# Designing a nanobody against a Halosimplex DUF7344 protein

The target is a DUF7344 domain-containing protein from Halosimplex.

Target sequence: MTVDDEDELDTAFELLADRRRRAVVEFLRAAPRGALELPALVDAVATECEADPDALASSLHHRHLPKLDDAGVVEFDREEGVVSYDSHPLVERCLDVAQSYRSDQWMHRSSKSD

Starting nanobody, numbered sequentially like the target: EVQLVESGGGLVQPGGSLRLSCAASGRTFNTRMLGWFRQAPGKGRELVASITRRIGSTYYPDSVEGRFTISRDNAKRMVYLQMNSLRAEDTAVYYCAAEVVLEDGSLEDYWGQGTQVTVSS

In silico complex, binder last:
Amino acid sequence: MTVDDEDELDTAFELLADRRRRAVVEFLRAAPRGALELPALVDAVATECEADPDALASSLHHRHLPKLDDAGVVEFDREEGVVSYDSHPLVERCLDVAQSYRSDQWMHRSSKSD
Amino acid sequence: EVQLVESGGGLVQPGGSLRLSCAASGRTFNTRMLGWFRQAPGKGRELVASITRRIGSTYYPDSVEGRFTISRDNAKRMVYLQMNSLRAEDTAVYYCAAEVVLEDGSLEDYWGQGTQVTVSS
């Protein structure tokens, strides 16, 4: 393992420490051709995160999407208003672990009710 | 309140396939996860597939990975489990389940009555 591997880990964990950024990546990678128009992405993420759509639109545009774009996880085409997912193996593996964790918690809670 | 009704269980030979269906009704708006659990006689209940309702992210334990596929159709309020390459150890009662976020932020699980799957020669 190299120093560059540790920098990639730091970047991935920072990017994924925010629920809204996780939802952005998940919705994009599930979308046809890995892309969504910004209004559709805002609506989907606002519903998932129970956030005010207007406030979310502002924070996605000015903070979250630029951060994901700078890291090479998404491409934000401001002129067309489209956000697309750039395949990122480390981010994908981290999100898979997150889903495994959520499912384990559900199973653990459900088995206790018996 | 969410109601879940499973169908598609039955008797199948080893190596065979079955597709389970689950119809959801009631107040399904706040469902966070949908899934399939199974319980064999004398064993605890185990999760065999889950899917997040809005995003569609899936999870499978190692025992069924590559053989089972969960899917959902939110418009029809349906959840499916495609089971391929069935083995005797897959014999169990299969339950559809929904994890729902209540108004106070707490989580509540809803369960179907279960459908029997028997894998035997």
């Amino acid at each position: 393992m190299t120093v560059d591997d540790e920098d990639e880990l730091d970047t991935a964990f920072e990017l994924l420490a925010d629920r809204r950024r996780r939802a952005v990546v998940e919705f994009l990678r599930a979308a046809p051709r890995g892309a969504l128009e910004l209004p559709a992405l805002v609506d989907a993420v606002a519903t998932e995160c129970e956030a005010d759509p207007d406030a979310l639109a502002s924070s996605l545009h000015h903070r979250h999407l630029p951060k994901l774009d700078d890291a090479g996880v998404v491409e934000f085409d401001r002129e067309e208003g489209v956000v697309s997912y750039d395949s990122h193996p480390l981010v994908e593996r981290c999100l898979d672990v997150a889903q495994s964790y959520r499912s384990d918690q559900w199973m653990h809670r459900s088995s206790k009710s018996d | 309140e969410v109601q879940l009704v499973e169908s598609g269980g039955g008797l199948v030979q080893p190596g065979g396939s079955l597709r389970l269906s689950c119809a959801a009704s009631g107040r399904t708006f706040n469902t966070r996860m949908l899934g399939w659990f199974r319980q064999a006689p004398g064993k605890g209940r185990e999760l065999v597939a889950s899917i997040t309702r809005r995003i569609g992210s899936t999870y499978y334990p190692d025992s069924v990975e590559g053989r089972f596929t969960i899917s959902r159709d939110n418009a029809k309020r349906m959840v499916y489990l495609q089971m391929n390459s069935l083995r005797a150890e897959d014999t169990a009662v299969y339950y559809c389940a929904a994890e729902v976020v209540l108004e106070d932020g707490s989580l509540e699980d809803y369960w179907g009555q279960g459908t029997q799957v028997t894998v035997s020669s």

All structures and effects on binding described here come from computed models of the complex, not from measurements.

## E99F

Binder E99, in CDR3, lies against target W106 and forms a salt bridge with target R109. With phenylalanine here, the variant ranks far lower. It cannot be placed reliably on the target, plausibly because a bulky, neutral ring cannot replace the charge pair.

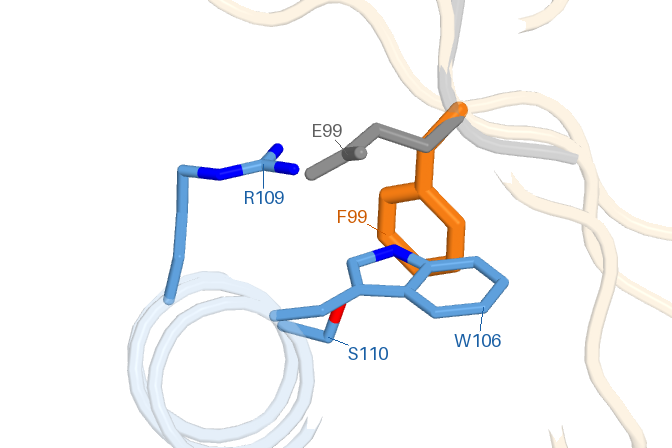
E99F overlaid on the parent's pose near target W106, R109 and S110, with the old side chain gray, the new one orange and target residues blue. The close-ups each come from a single predicted structure, whose polar contacts are dashed; the description keeps to bonds found in a majority of the models.

## M33L

In CDR1, M33 rests against target R102 and W106. Leucine weakens the modelled interaction and leaves the binding mode uncertain. Both residues are hydrophobic, but unbranched, flexible methionine may fit here more easily.

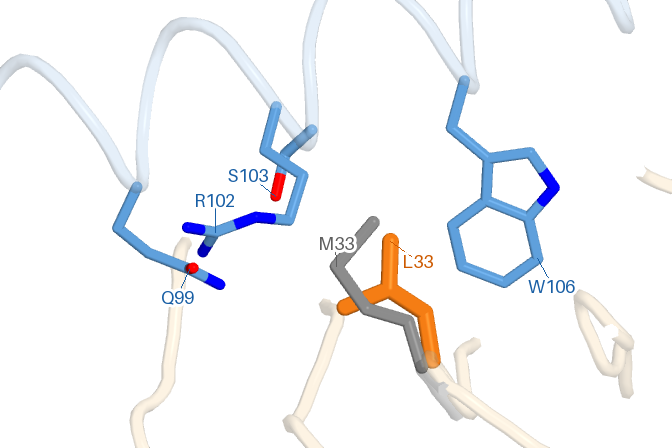
M33L with target R102 and W106.

## G35S + Y59K + L107I

Binder G35 only grazes target W106, Y59 lies along target S100 and S103, and L107 meets target R109. The modelled interface deteriorates sharply, and no dependable arrangement emerges. Losing the tyrosine ring is one possible cause, but the substitutions cannot be judged separately.

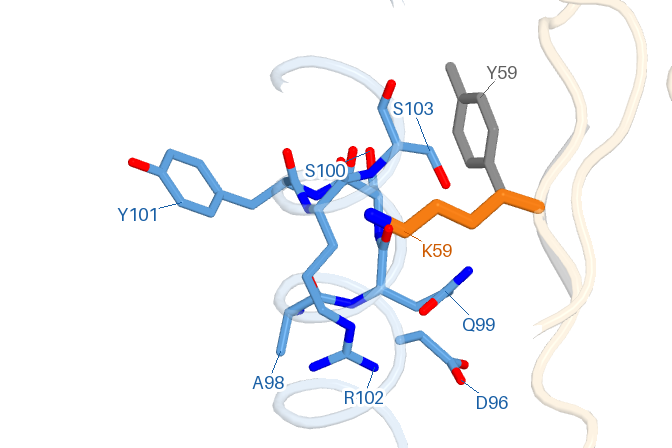
Y59K overlaid on the parent's pose near target Q99, S100 and S103.

## I55L

I55, in CDR2, nestles against target E26, F27 and E48. Its isomer leucine ranks much lower, with no trustworthy placement. Since only the branch point moves, this site may prefer a side chain that branches at the β-carbon, next to the backbone.

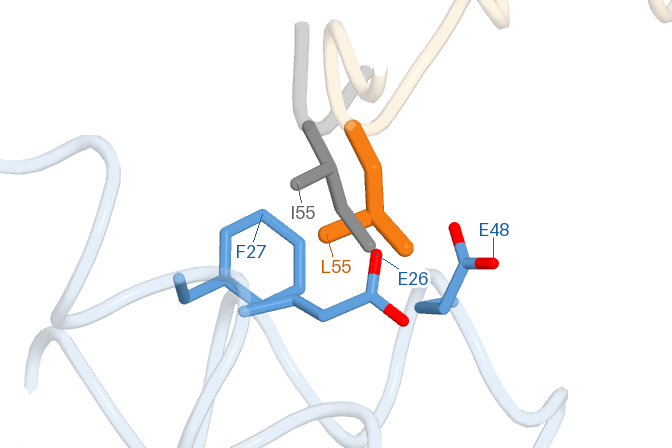
I55L with target E26, F27 and E48.

## T52R

Binder T52 makes only glancing contact with target Q99 and R102. Predicted affinity rises with arginine, and this variant becomes the parent sequence. R52 lies along both residues and reaches target E26 and E48 to form salt bridges. These probably outweigh its proximity to the positive R102 and the loss of some contacts elsewhere.

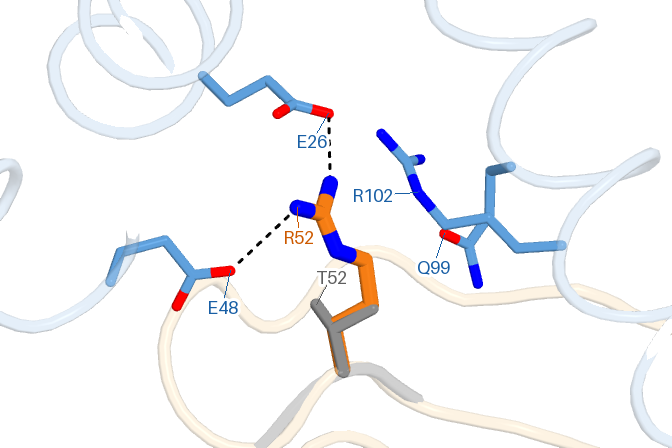
T52R with target E26, E48, Q99 and R102.

## S50R + R52K + D109E

Binder S50 hydrogen-bonds to target S103 and touches W106, R52 pairs with target E26 and E48, and D109 hydrogen-bonds to target W106 and S110. The combination is predicted to destabilize the complex severely. Its geometry is unresolved, so crowding by arginine at position 50 is only one candidate explanation.

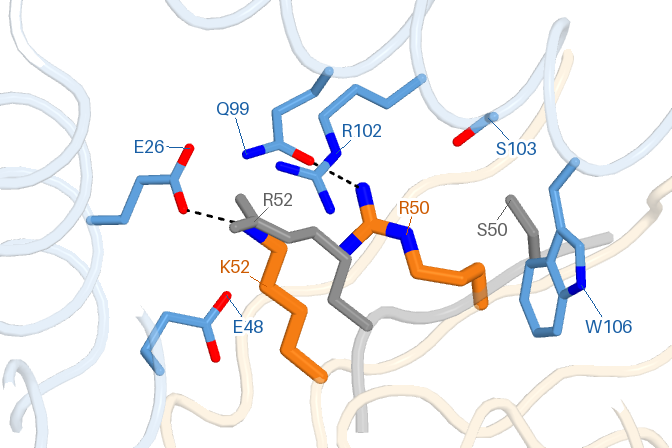
R52K and S50R with target E26, E48, S103 and W106.

## S57N

S57, in CDR2, brushes target E26 and Q99. Asparagine leaves the ranking essentially unchanged, and the parent sequence keeps serine. N57 sits more fully against target Q99, but that contact apparently adds little.

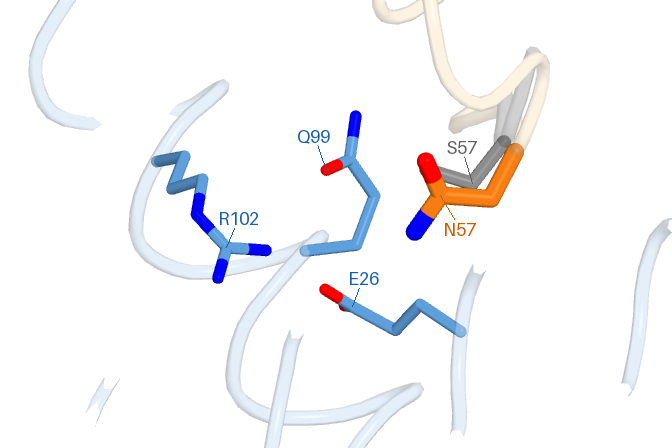
S57N with target E26, Q99 and R102.

## S50T

Binder S50 offers a hydrogen bond to target S103 and rests beside W106. With threonine the modelled interface improves, and the substitution is carried forward. T50 keeps those contacts, fits against target S103 and adds a hydrogen bond to Q99, although binder L47 loses touch with target W106. The extra methyl group may fill space while orienting the hydroxyl.

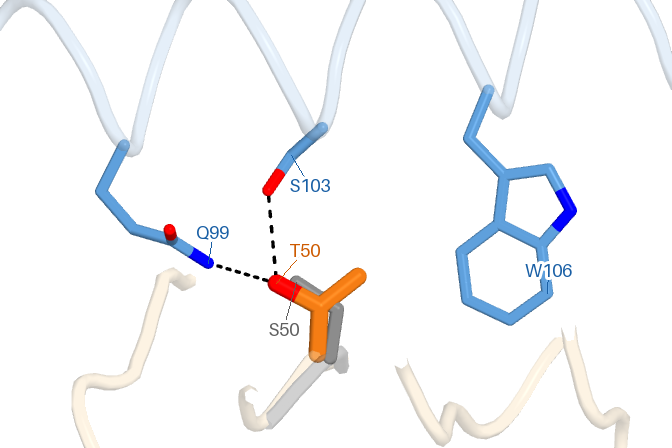
S50T with target Q99, S103 and W106.

## D109A

In the parent sequence, binder D109 touches and hydrogen-bonds to target W106 and forms a salt bridge with target R109. Predicted affinity falls steeply with alanine. A109 scarcely reaches the tryptophan and can make neither polar interaction, which suggests that the carboxylate matters.

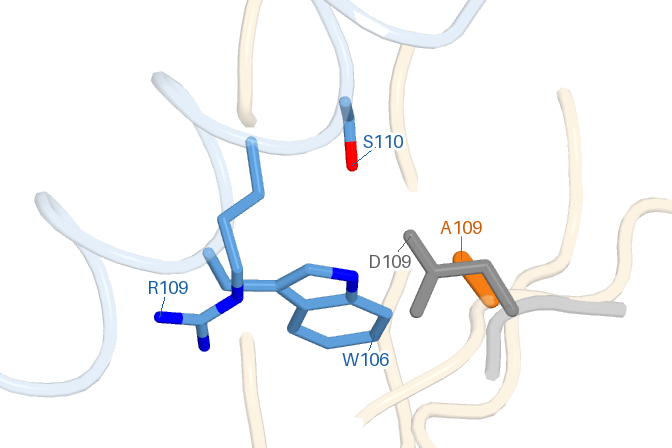
D109A with target W106, R109 and S110.

## S57R + E99M + D109Y

Binder S57 lightly touches target Q99, while E99 and D109 both engage target W106 and R109. This variant ranks far below the parent sequence and has no well-defined docking position. Removing both acidic partners of target R109 is a likely cause, so the result says little about S57R itself.

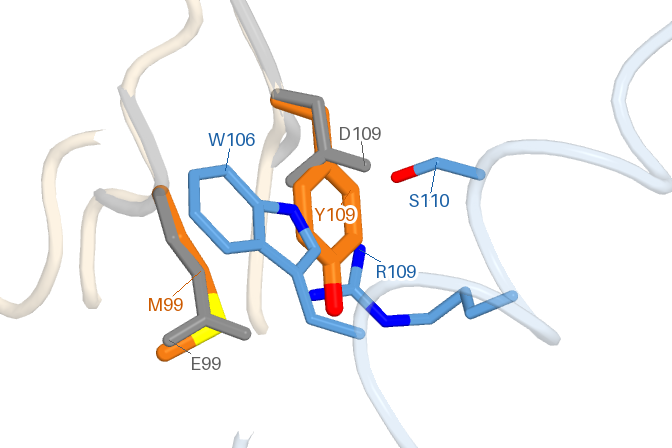
D109Y and E99M overlaid on the parent's pose near target W106, R109 and S110.

## I55K

Binder I55 contacts target F27 and the glutamates E26 and E48. Lysine makes the modelled interaction much weaker, and the complex cannot be predicted with confidence. Nearby acids might seem to invite a positive charge, but compact hydrophobic contact with F27 appears more important here.

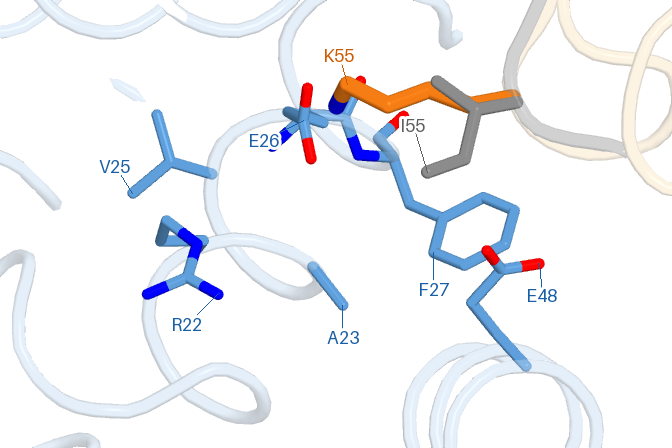
I55K overlaid on the parent's pose near target E26, F27 and E48.

## Y59L

The ring of binder Y59 covers target S100 and S103. Replacing it with leucine is predicted to destabilize the complex greatly. L59 contacts target Q99 and S100 instead, while binder T50 loses its hydrogen bond to Q99 and binder D109 sits less snugly on target W106. The broad ring may help seat the whole binding face.

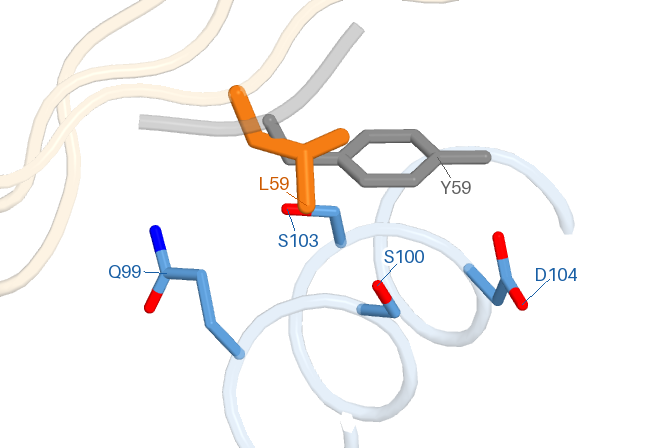
Y59L with target Q99, S100 and S103.

## L34W + I55V + L107F

Binder L34 is in marginal contact with target W106, I55 meets target E26, F27 and E48, and L107 leans on target R109. The variant ranks higher, and all three substitutions enter the parent sequence.

Each new residue keeps its predecessor's partners, while binder R32 and S57 gain contact with target R102 and Q99, respectively. The contacts do not reveal which substitution helps. Valine does retain the β-branch that leucine and lysine lack at position 55.

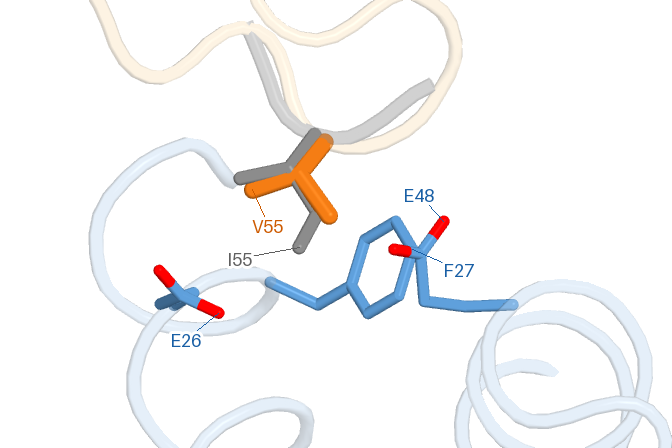
I55V with target E26, F27 and E48.

## D109E

Binder D109 now rests on target W106 and hydrogen-bonds to it. Lengthening it to glutamate causes a large fall in predicted affinity. E109 keeps the hydrogen bond but lies against target S110 instead, and binder R32 loses contact with target R102. In this background, the added length may shift how the nanobody sits.

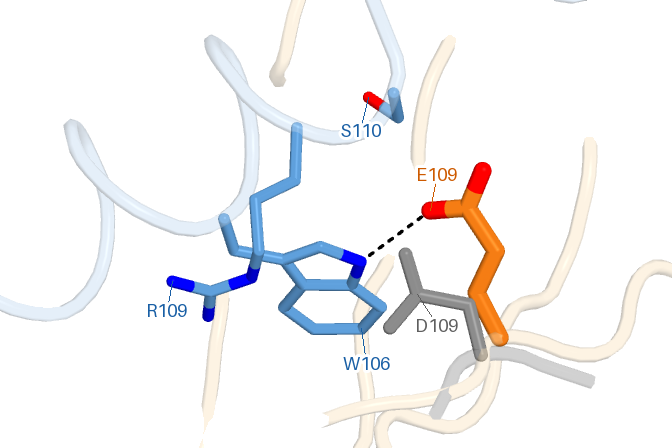
D109E with target W106, R109 and S110.

## R52L

Binder R52 bridges to target E26 and E48 while lying along Q99 and R102. The modelled interaction gets weaker with leucine. L52 still touches Q99 and R102, but the salt bridges disappear and binder V55 loses target E48. The charge pairs seem to be worth more than any relief from repulsion by R102.

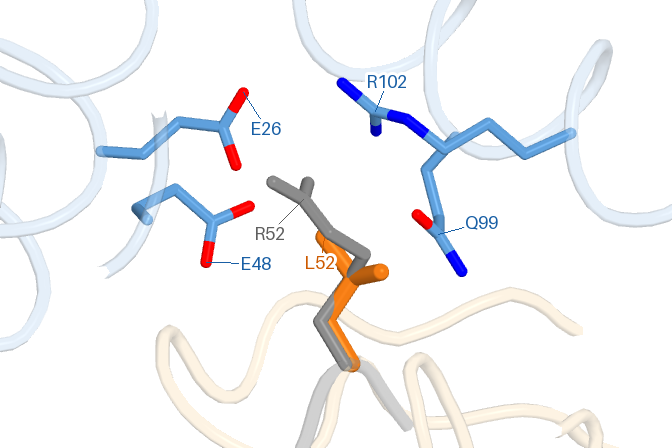
R52L with target E26, E48, Q99 and R102.

## R52V + S57R + D109E

Binder R52 supplies salt bridges to target E26 and E48, S57 touches target Q99, and D109 hydrogen-bonds to target W106. Together the substitutions are predicted to stabilize the complex, giving a new parent sequence.

V52 hardly touches the target, and E109 keeps the hydrogen bond. R57 stretches along target E26, R29, L95 and Q99 and forms salt bridges with E26, E92 and D96, despite the like charge of R29. Its gains may offset losing R52 and adding E109, both unfavorable in earlier single substitutions.

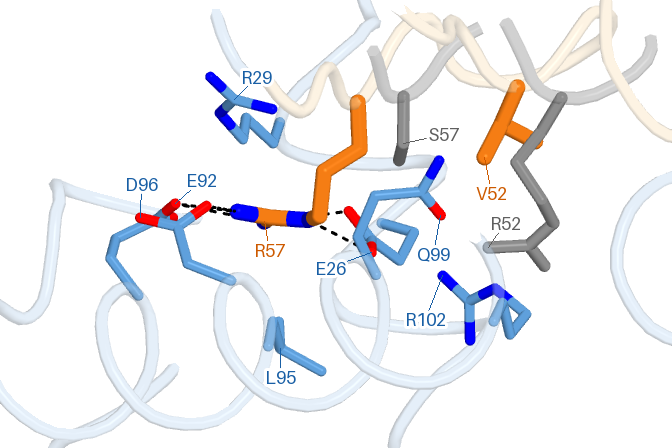
S57R and R52V with target E26, E92, D96, Q99 and R102.

## R57S

Binder R57 pairs with target E26, E92 and D96. When serine returns, the modelled interface deteriorates drastically, so arginine stays. S57 retains only the contact with target Q99, and binder R54 loses its salt bridge to target E48. This reversal isolates R57 as essential to the parent's ranking, without showing whether V52 or E109 helps.

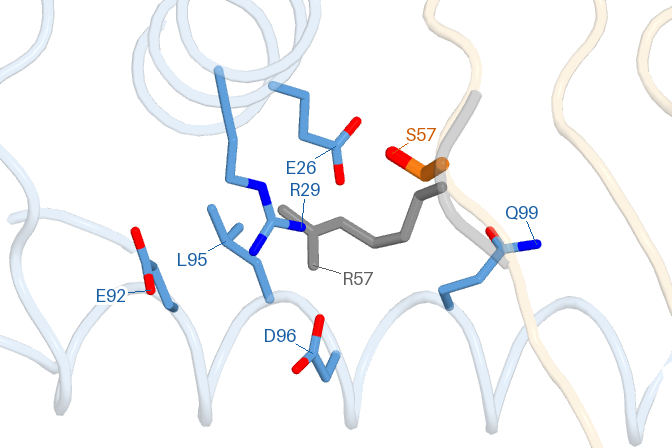
R57S with target E26, E92, L95, D96 and Q99.

## The final design

The best design carries L34W + T52V + S50T + I55V + S57R + L107F + D109E relative to the starting nanobody. It ranks far higher than the start, and its interface is predicted with confidence.

Final sequence: EVQLVESGGGLVQPGGSLRLSCAASGRTFNTRMWGWFRQAPGKGRELVATIVRRVGRTYYPDSVEGRFTISRDNAKRMVYLQMNSLRAEDTAVYYCAAEVVLEDGSFEEYWGQGTQVTVSS

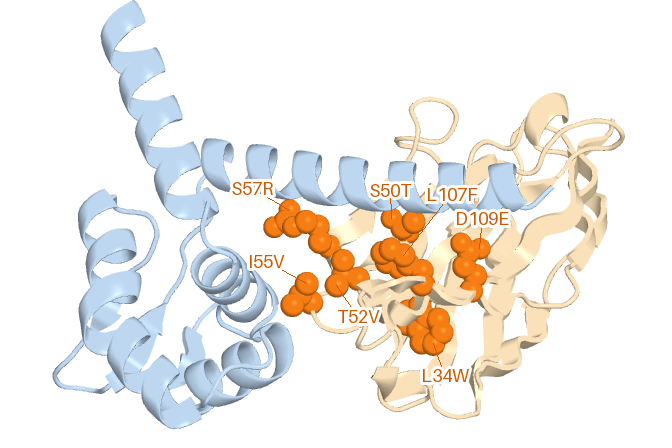
The final complex, with the target pale blue, the binder pale orange and side chains that differ from the start as orange spheres.

## What the predictions favor

Against the target's acidic residues, the predictions favor arginine in CDR2. Binder R57 reaches target E26, E92 and D96, and R54 pairs with E48. R52 helps while position 57 is serine, but the best design manages without it. At binder position 55, beside target F27, β-branched isoleucine or valine is preferred over leucine or lysine.

Along target Q99, S100 and S103, the models favor the small, hydrogen-bonding binder T50 and the aromatic Y59. Target W106 is surrounded by binder M33, F37, T50, A97 and E99, and flexible methionine suits position 33 better than leucine.

Near target W106 and R109, the predictions favor acids at binder positions 99 and 109. E99 supplies the salt bridge, while position 109 hydrogen-bonds to the tryptophan. Aspartate is the better-supported choice there, since glutamate appears in an improved design only alongside V52 and R57. The models argue against neutralizing either acid, replacing the Y59 ring, or assuming that a chemically conservative substitution is harmless.